# Mutating a minibinder against a PEGA domain-containing protein

The target is a PEGA domain-containing protein from Hydrogenovibrio sp. SC-1.

Target sequence: MKLNYFLVFFVALNILGCGGKNDTEPGGLDCTTSVYPGIAVYVFDQETDSPISCGATVVIGNGSFTETVTEVNLYDGFEGNCINFGALEGMVGKGSYTVIVSKVGYQDYVATDVEVVEGYCGVITTDVEVYLSK

Starting binder sequence: NELFEELKKDKRAARRVFRFMIRAARDDPELHRKAYRLGDRFIEAKDAGEAEEKAEEFSEGLDYLEEEIEKLLQ

Backbone model:
Amino acid sequence: MKLNYFLVFFVALNILGCGGKNDTEPGGLDCTTSVYPGIAVYVFDQETDSPISCGATVVIGNGSFTETVTEVNLYDGFEGNCINFGALEGMVGKGSYTVIVSKVGYQDYVATDVEVVEGYCGVITTDVEVYLSK
Amino acid sequence: NELFEELKKDKRAARRVFRFMIRAARDDPELHRKAYRLGDRFIEAKDAGEAEEKAEEFSEGLDYLEEEIEKLLQ
């Protein structure tokens, strides 16, 4: 009961990487056509634990580089676009970043040394869970 | 479903598990949409105190997602 079957599966997947070995080889590995963000930010109210990603602003920086994200990534047809799994996604590559999250009515949040690495099939998304205080 | 019982205990842990499933299904648009929808419904039901009332729906959905994601990642 304590050892969740899905958690074991999750750990195994991290070891295997994206489809097994090196990047694409003829007749072997087929890396997905999907483009993954380097950083995905999920924003919640610290006190209520409610999702508040809509209207939030995420600034991702690395030295002179800056990317600002203001739209939450949601699929077509979903109601309530600011739900638990909507993310502000930065299309950044390998590197170490500072992530600043702001929203009207909340104190800014700063995460430093957010590492983005690459695997066999490209960037591996780094999730950042942010809990904002008023 | 054993995963369902674990997810009911801790909302933040449930978010992490659903986030994993949603990302794992990203290359299959239909499965990705189903994972996202089930996760959203689960968290909303938990917030409303309705997770037990909808246990059959969530157990069936989780069984389906676990099976299909495992195939996708093979």

Every structure and outcome here comes from computational prediction, not from laboratory measurement.

## 1. Binder position 15

The mutant with R to L at position 15 has lower predicted affinity than the template, meaning the best design so far, here the starting one. In the binder's first helix, R15 rests against target F44, forms a salt bridge with D49, and hydrogen-bonds to N84 and the D49 backbone. Leucine touches target F44 and F85 but can make none of these polar links. The binder shifts, and although its K11 and R12 gain contacts with target D49, these apparently do not compensate.

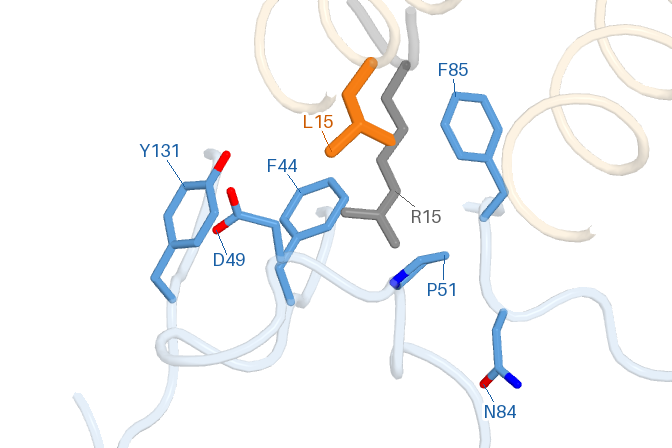
R to L at position 15 near target F44, D49, N84 and F85, with the old side chain gray, the new one orange and target residues blue. These views use one predicted model apiece and draw its polar contacts as dashes; the text counts only contacts that most of the models share.

## 2. Binder positions 17 and 20

With V to A at position 17 and F to R at position 20, predicted affinity goes up. Neither original residue in the first helix has a steady contact with the target. In the shifted complex, A17 still has none, and R20 only grazes target F10 and L13. So little contact does not explain the gain, and neither mutation can be credited alone. Both enter the template.

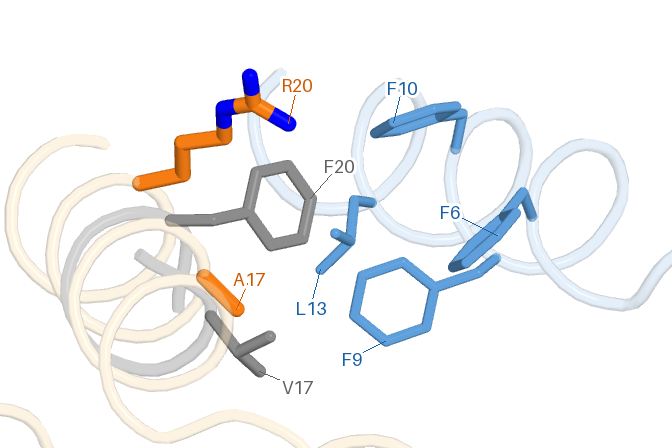
V to A at position 17 and F to R at position 20, with target F6, F9, F10 and L13.

## 3. Binder position 18

With F to W at position 18, the modelled complex seems far more loosely bound. F18, in the first helix, lies against target F85, whereas the tryptophan mutant cannot be placed on the target with confidence. Both side chains are aromatic, so a plausible inference is that this spot has room for a single ring but not for the larger indole.

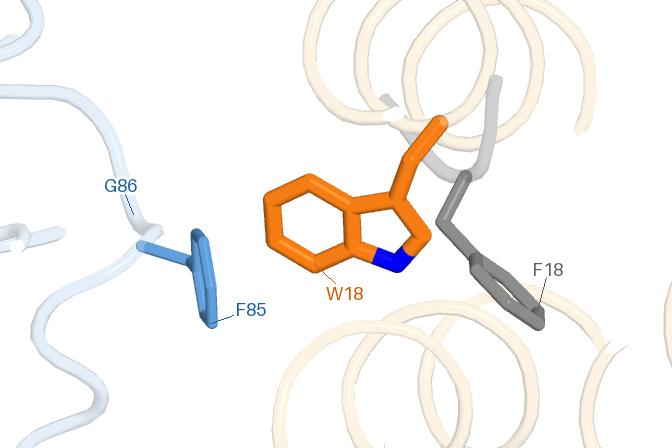
F to W at position 18, with target F85 and G86.

## 4. Binder position 27

In a word, the predicted effect of D to A at position 27 is neutral. D27, in the loop after the first helix, hydrogen-bonds to target S34. Alanine gives up that bond and merely brushes target S34 and Y36, which suggests that the bond contributes little. The template keeps D27.

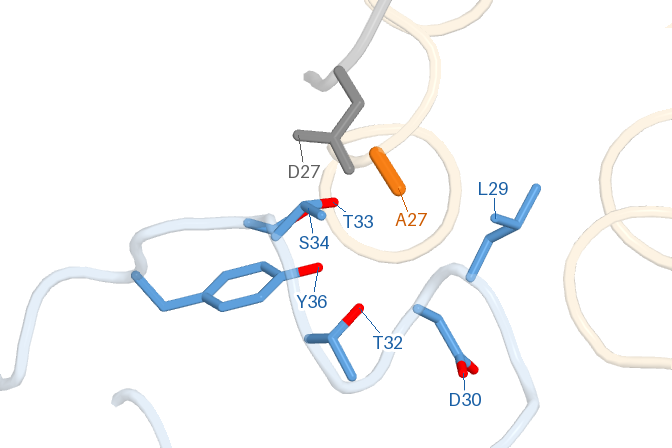
D to A at position 27, with target T32, S34 and Y36.

## 5. Binder positions 20 and 23

There is reason to expect that R to Q at position 20, together with R to L at position 23, weakens binding. R23, late in the first helix, lies along target Y36 and T125, hydrogen-bonds to Y42 and pairs with the charge of D127. L23 holds none of these partners. As the binder shifts, Q20 meets target N14 and M21 meets target F10, while binder I43 leaves target F85. Losing the arginine's network is a likely cause, though the two mutations are not separated.

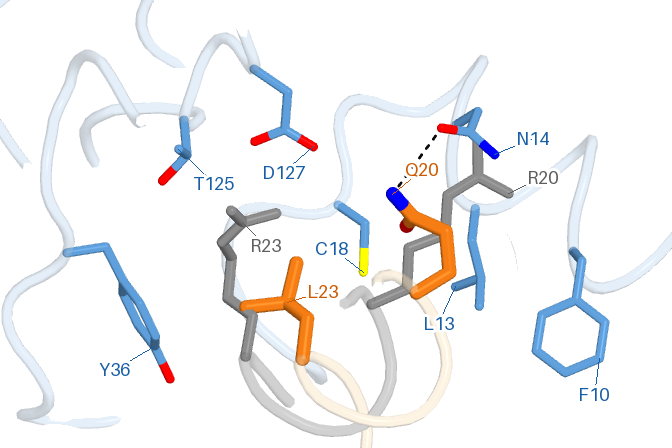
R to Q at position 20 and R to L at position 23, with target L13, N14, Y36, T125 and D127.

## 6. Binder positions 23 and 32

Once R to F at position 23 and H to Q at position 32 are made, the predicted interaction is severely undermined. Like leucine, F23 finds no steady partner. Q32, in the second helix, still touches target Y75 as histidine does. The complex rearranges: binder R19 loses contact with target D127, and binder R26 loses its salt bridge to target E89 while gaining a hydrogen bond to target Y36. Either mutation could contribute to the drop.

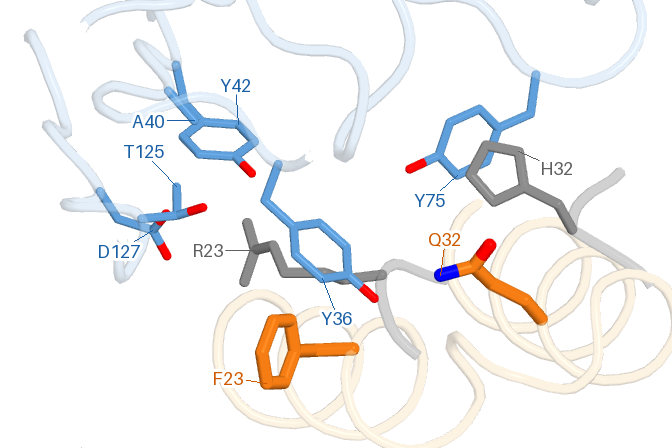
R to F at position 23 and H to Q at position 32, with target Y36, Y42, Y75 and D127.

## 7. Binder positions 15 and 33

The mutant with R to L at position 15 and R to H at position 33 has far lower predicted affinity than the template. Each arginine anchors a helix to an acid on the target, R15 to D49 and R33 to D76. Leucine is uncharged, histidine is shorter and mostly neutral, and no reliable docking emerges. Leucine alone is already unfavorable in the starting design, so the share due to H33 is unknown.

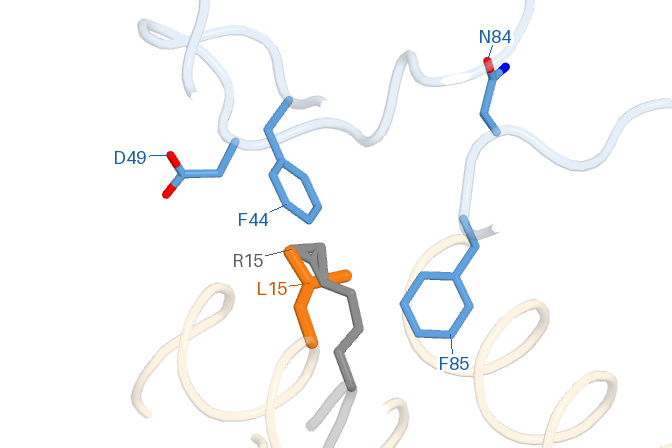
R to L at position 15, with target F44, D49, N84 and F85.

## 8. Binder positions 16 and 22

With R to L at position 16 and I to L at position 22, predicted affinity goes sharply down. Both lie in the first helix. R16 forms a salt bridge with target E129, whereas L16 has no lasting contact. L22 sits against target F85 just as isoleucine does. The missing charge pair is the more visible explanation, but an effect of the altered branching at position 22 cannot be excluded.

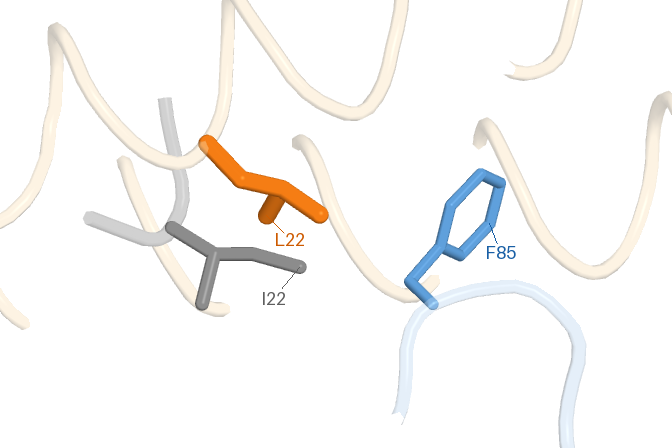
I to L at position 22, with target F85.

## 9. Binder position 32

With H to N at position 32, the modelled complex seems much more loosely bound. Asparagine still touches target Y75, but the binder moves and its own Y36 loses a hydrogen bond to the backbone of target G86. The histidine ring may seat against the tyrosine better than an amide does. That inference also fits mutant 6, which carries glutamine here.

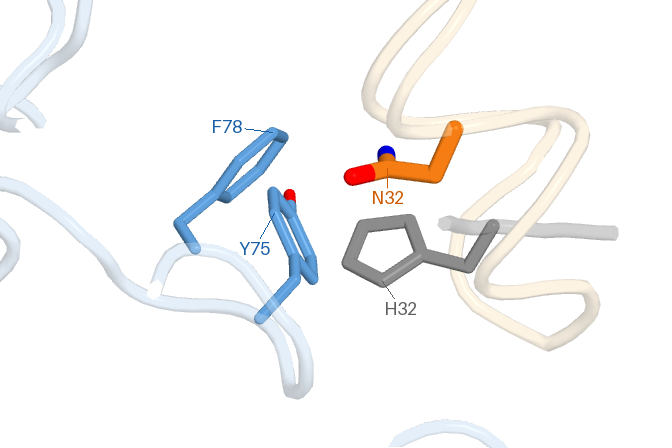
H to N at position 32, with target Y75 and F78.

## 10. Binder position 20

Summed up briefly, the prediction for R to E at position 20 is much worse. The faint contacts of R20 with target F10 and L13 disappear. In the shifted complex, binder R19 also leaves target D127, and binder Y36 loses its bond to the target G86 backbone. The faint contacts hardly account for so large an effect. A negative charge may instead be unwelcome on a helix that faces target D49, D127 and E129.

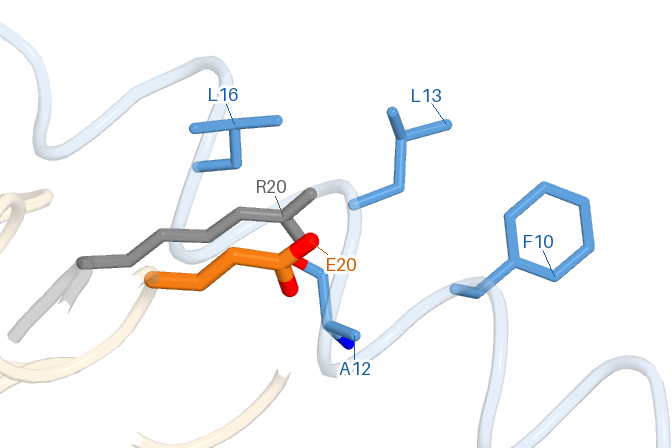
R to E at position 20, with target F10, A12, L13 and L16.

## 11. Binder positions 2 and 26

There is reason to expect that E to Q at position 2, with R to T at position 26, makes binding far weaker. E2 only skims target Y5, while R26, at the other end of the first helix, leans on target Y36 and forms a salt bridge with E89. The mutant has no dependable placement. Threonine lacks both the reach and the charge of arginine, making it the likelier cause, although it is not tested alone.

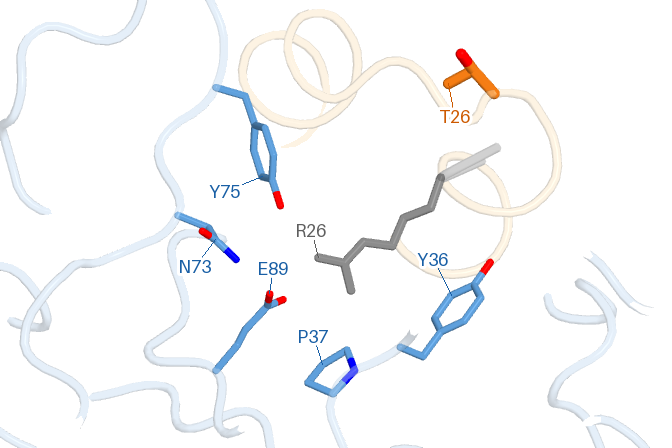
R to T at position 26, with the mutant laid onto the template's pose near target Y36, P37 and E89.

## 12. Binder positions 15 and 19

Once R to H at position 15 and R to Y at position 19 are made, the predicted interaction is badly undermined, and the binder's placement becomes uncertain. R19, one turn beyond R15, lies across target Y42, D127 and E129 and forms a salt bridge with E129. Rings could offer packing at both positions, but probably cannot replace the charge pairs with target D49 and E129.

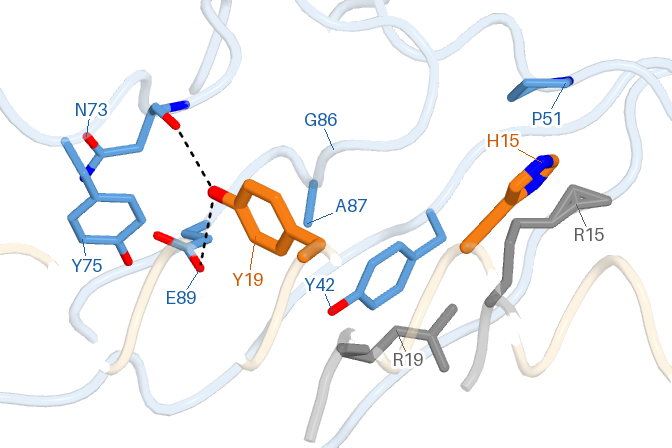
R to H at position 15 and R to Y at position 19, with target Y42, P51, Y75 and E89.

## 13. Binder positions 12 and 15

The mutant with R to I at position 12 and R to K at position 15 has much lower predicted affinity than the template. R12, in the first helix, rests on target Y131 and shares target D49 with R15. The mutant settles into no convincing arrangement. Isoleucine removes one charge, while lysine keeps the other but lacks arginine's flat, multiply hydrogen-bonding tip. Whether lysine alone would be tolerated remains open.

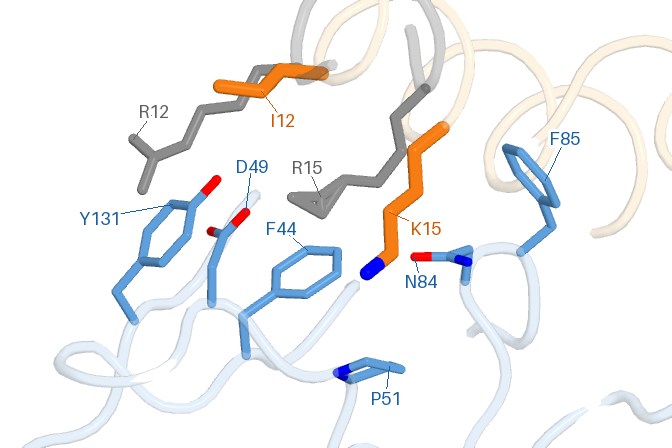
R to I at position 12 and R to K at position 15, with the mutant laid onto the template's pose near target F44, D49 and Y131.

## 14. Binder positions 6 and 23

With E to D at position 6 and R to W at position 23, predicted affinity goes down. Position 6, early in the first helix, has no steady contact either way. W23 keeps the packing against target Y36 but loses Y42, T125 and D127. The binder shifts, and its R26 again trades the salt bridge with target E89 for a hydrogen bond to target Y36. All three hydrophobic replacements of R23 thus accompany a predicted loss, suggesting that its polar tip matters, though each comes with a second mutation.

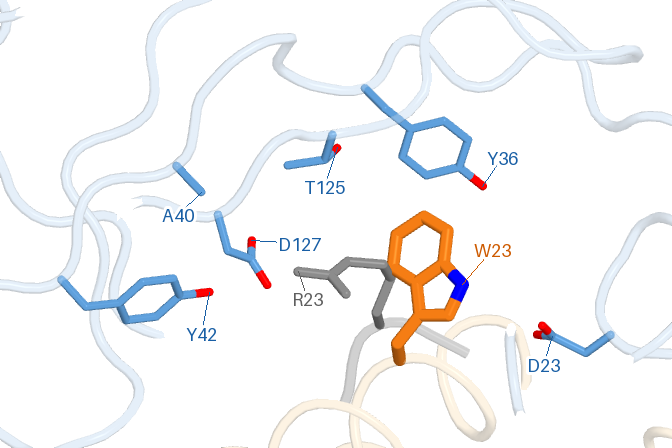
R to W at position 23, with target Y36, Y42, T125 and D127.

## 15. Binder positions 27 and 66

With D to P at position 27 and E to Q at position 66, the modelled complex seems more tightly bound. Like alanine, P27 drops the hydrogen bond to target S34 and only brushes target S34 and Y36. The binder shifts, and its R26 gains a hydrogen bond to the backbone of target V35. Proline may stiffen the loop favorably. Q66, in the third helix, has no steady contact, but removing a negative charge could also help. Both mutations are carried forward.

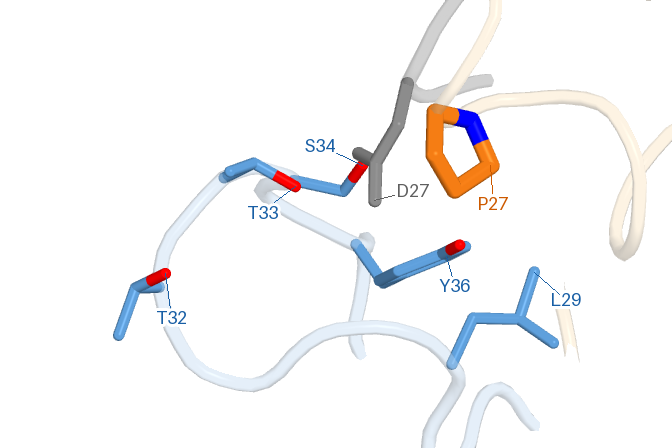
D to P at position 27, with target T32, T33, S34 and Y36.

## 16. Binder position 73

In a word, the predicted effect of L to S at position 73 is negligible. L73, near the end of the third helix, has no steady partner, and serine just grazes target G20 in a shifted complex. The position appears peripheral, and the template keeps leucine.

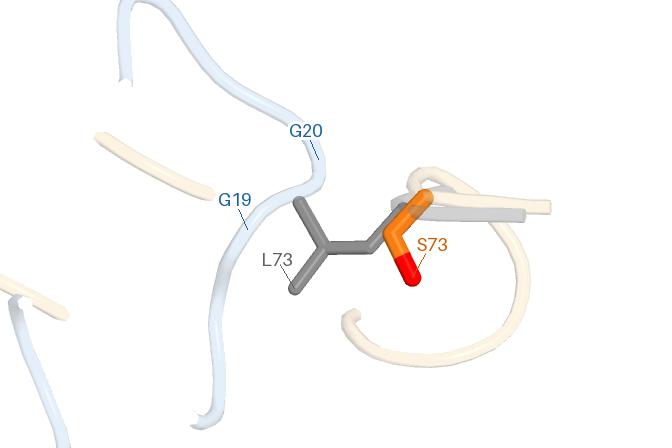
L to S at position 73, with the old binder laid onto the new pose near target G19 and G20.

## 17. Binder position 40

There is reason to expect that D to H at position 40 leaves binding neither stronger nor weaker. D40, in the second helix, touches target I83. Histidine keeps that contact and adds target F78 as the binder shifts. An additional contact evidently need not bring a benefit, and D40 stays.

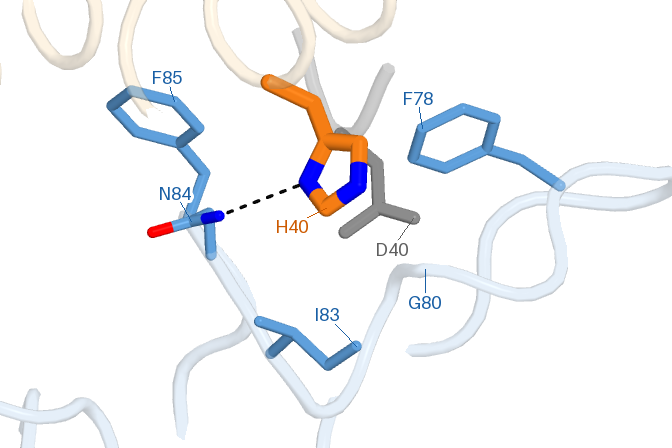
D to H at position 40, with target F78, I83, N84 and F85.

## 18. Binder position 36

Once Y to V at position 36 is made, the predicted interaction is strengthened. Binder Y36, in the second helix, lies among target Y75, F78, I83 and F85 and hydrogen-bonds to the backbone of N73 and F85. Valine retains only Y75 and F78, so the contacts alone do not explain the gain. Since the binder moves, a smaller hydrophobic side chain may let the helix settle more comfortably. V36 joins the template.

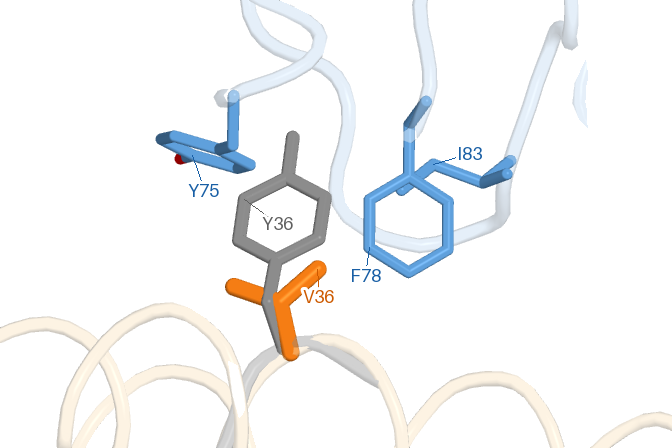
Y to V at position 36, with the old binder laid onto the new pose near target Y75, F78 and I83.

## 19. Binder positions 10 and 42

The mutant with D to Q at position 10 and F to Y at position 42 has higher predicted affinity than the template. Neither position, in the first and second helices respectively, holds a steady contact before or after. The binder shifts so that its F4 meets target T48, and its K8 reaches target D49 and the Q46 backbone. Meanwhile, binder R15 loses a hydrogen bond to target Y131, and binder R19 leaves target D127. The benefit appears indirect and cannot be assigned to either mutation. Both are kept.

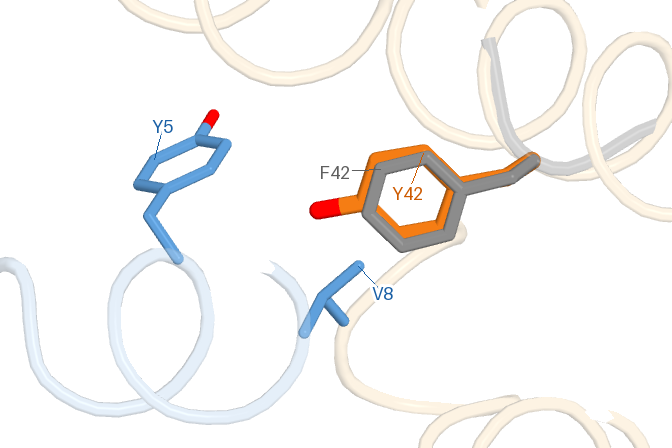
F to Y at position 42, with the old binder laid onto the new pose near target Y5 and V8.

## The resulting design and what the target favors

Mutant 19 is the best design overall, with a confidently modelled interface and far stronger predicted binding than the start. It carries Q10, A17, R20, P27, V36, Y42 and Q66.

Final binder sequence: NELFEELKKQKRAARRAFRRMIRAARPDPELHRKAVRLGDRYIEAKDAGEAEEKAEEFSEGLDYLQEEIEKLLQ

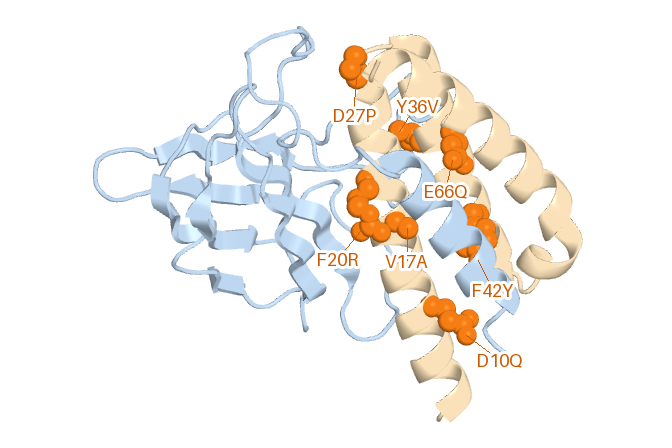
The final complex, with the target pale blue, the binder pale orange and the side chains that differ from the start as orange spheres.

The predictions favor a row of arginines along the binder's first helix, matched to the target's acids: R12 and R15 to D49, R16 and R19 to E129, R23 to D127, and R26 to E89. Most also lie against aromatic residues, so their length and shape probably matter along with their charge. Every mutant replacing one of them is predicted to bind more weakly, although only position 15 is tested alone.

The target's hydrophobic patch appears to favor side chains of moderate size. Binder F18, I22 and I43 meet target F85, binder H32 meets Y75, and binder V36 meets Y75 and F78. The predictions argue against tryptophan at binder position 18, an amide at 32 and glutamate at 20, and they prefer valine to tyrosine at 36.

Binder positions 27, 40 and 73 tolerate the single substitutions tried. The predicted gains come from a smaller side chain at position 36 and from paired mutations at the margins of the interface or away from it, all with the central arginines left in place.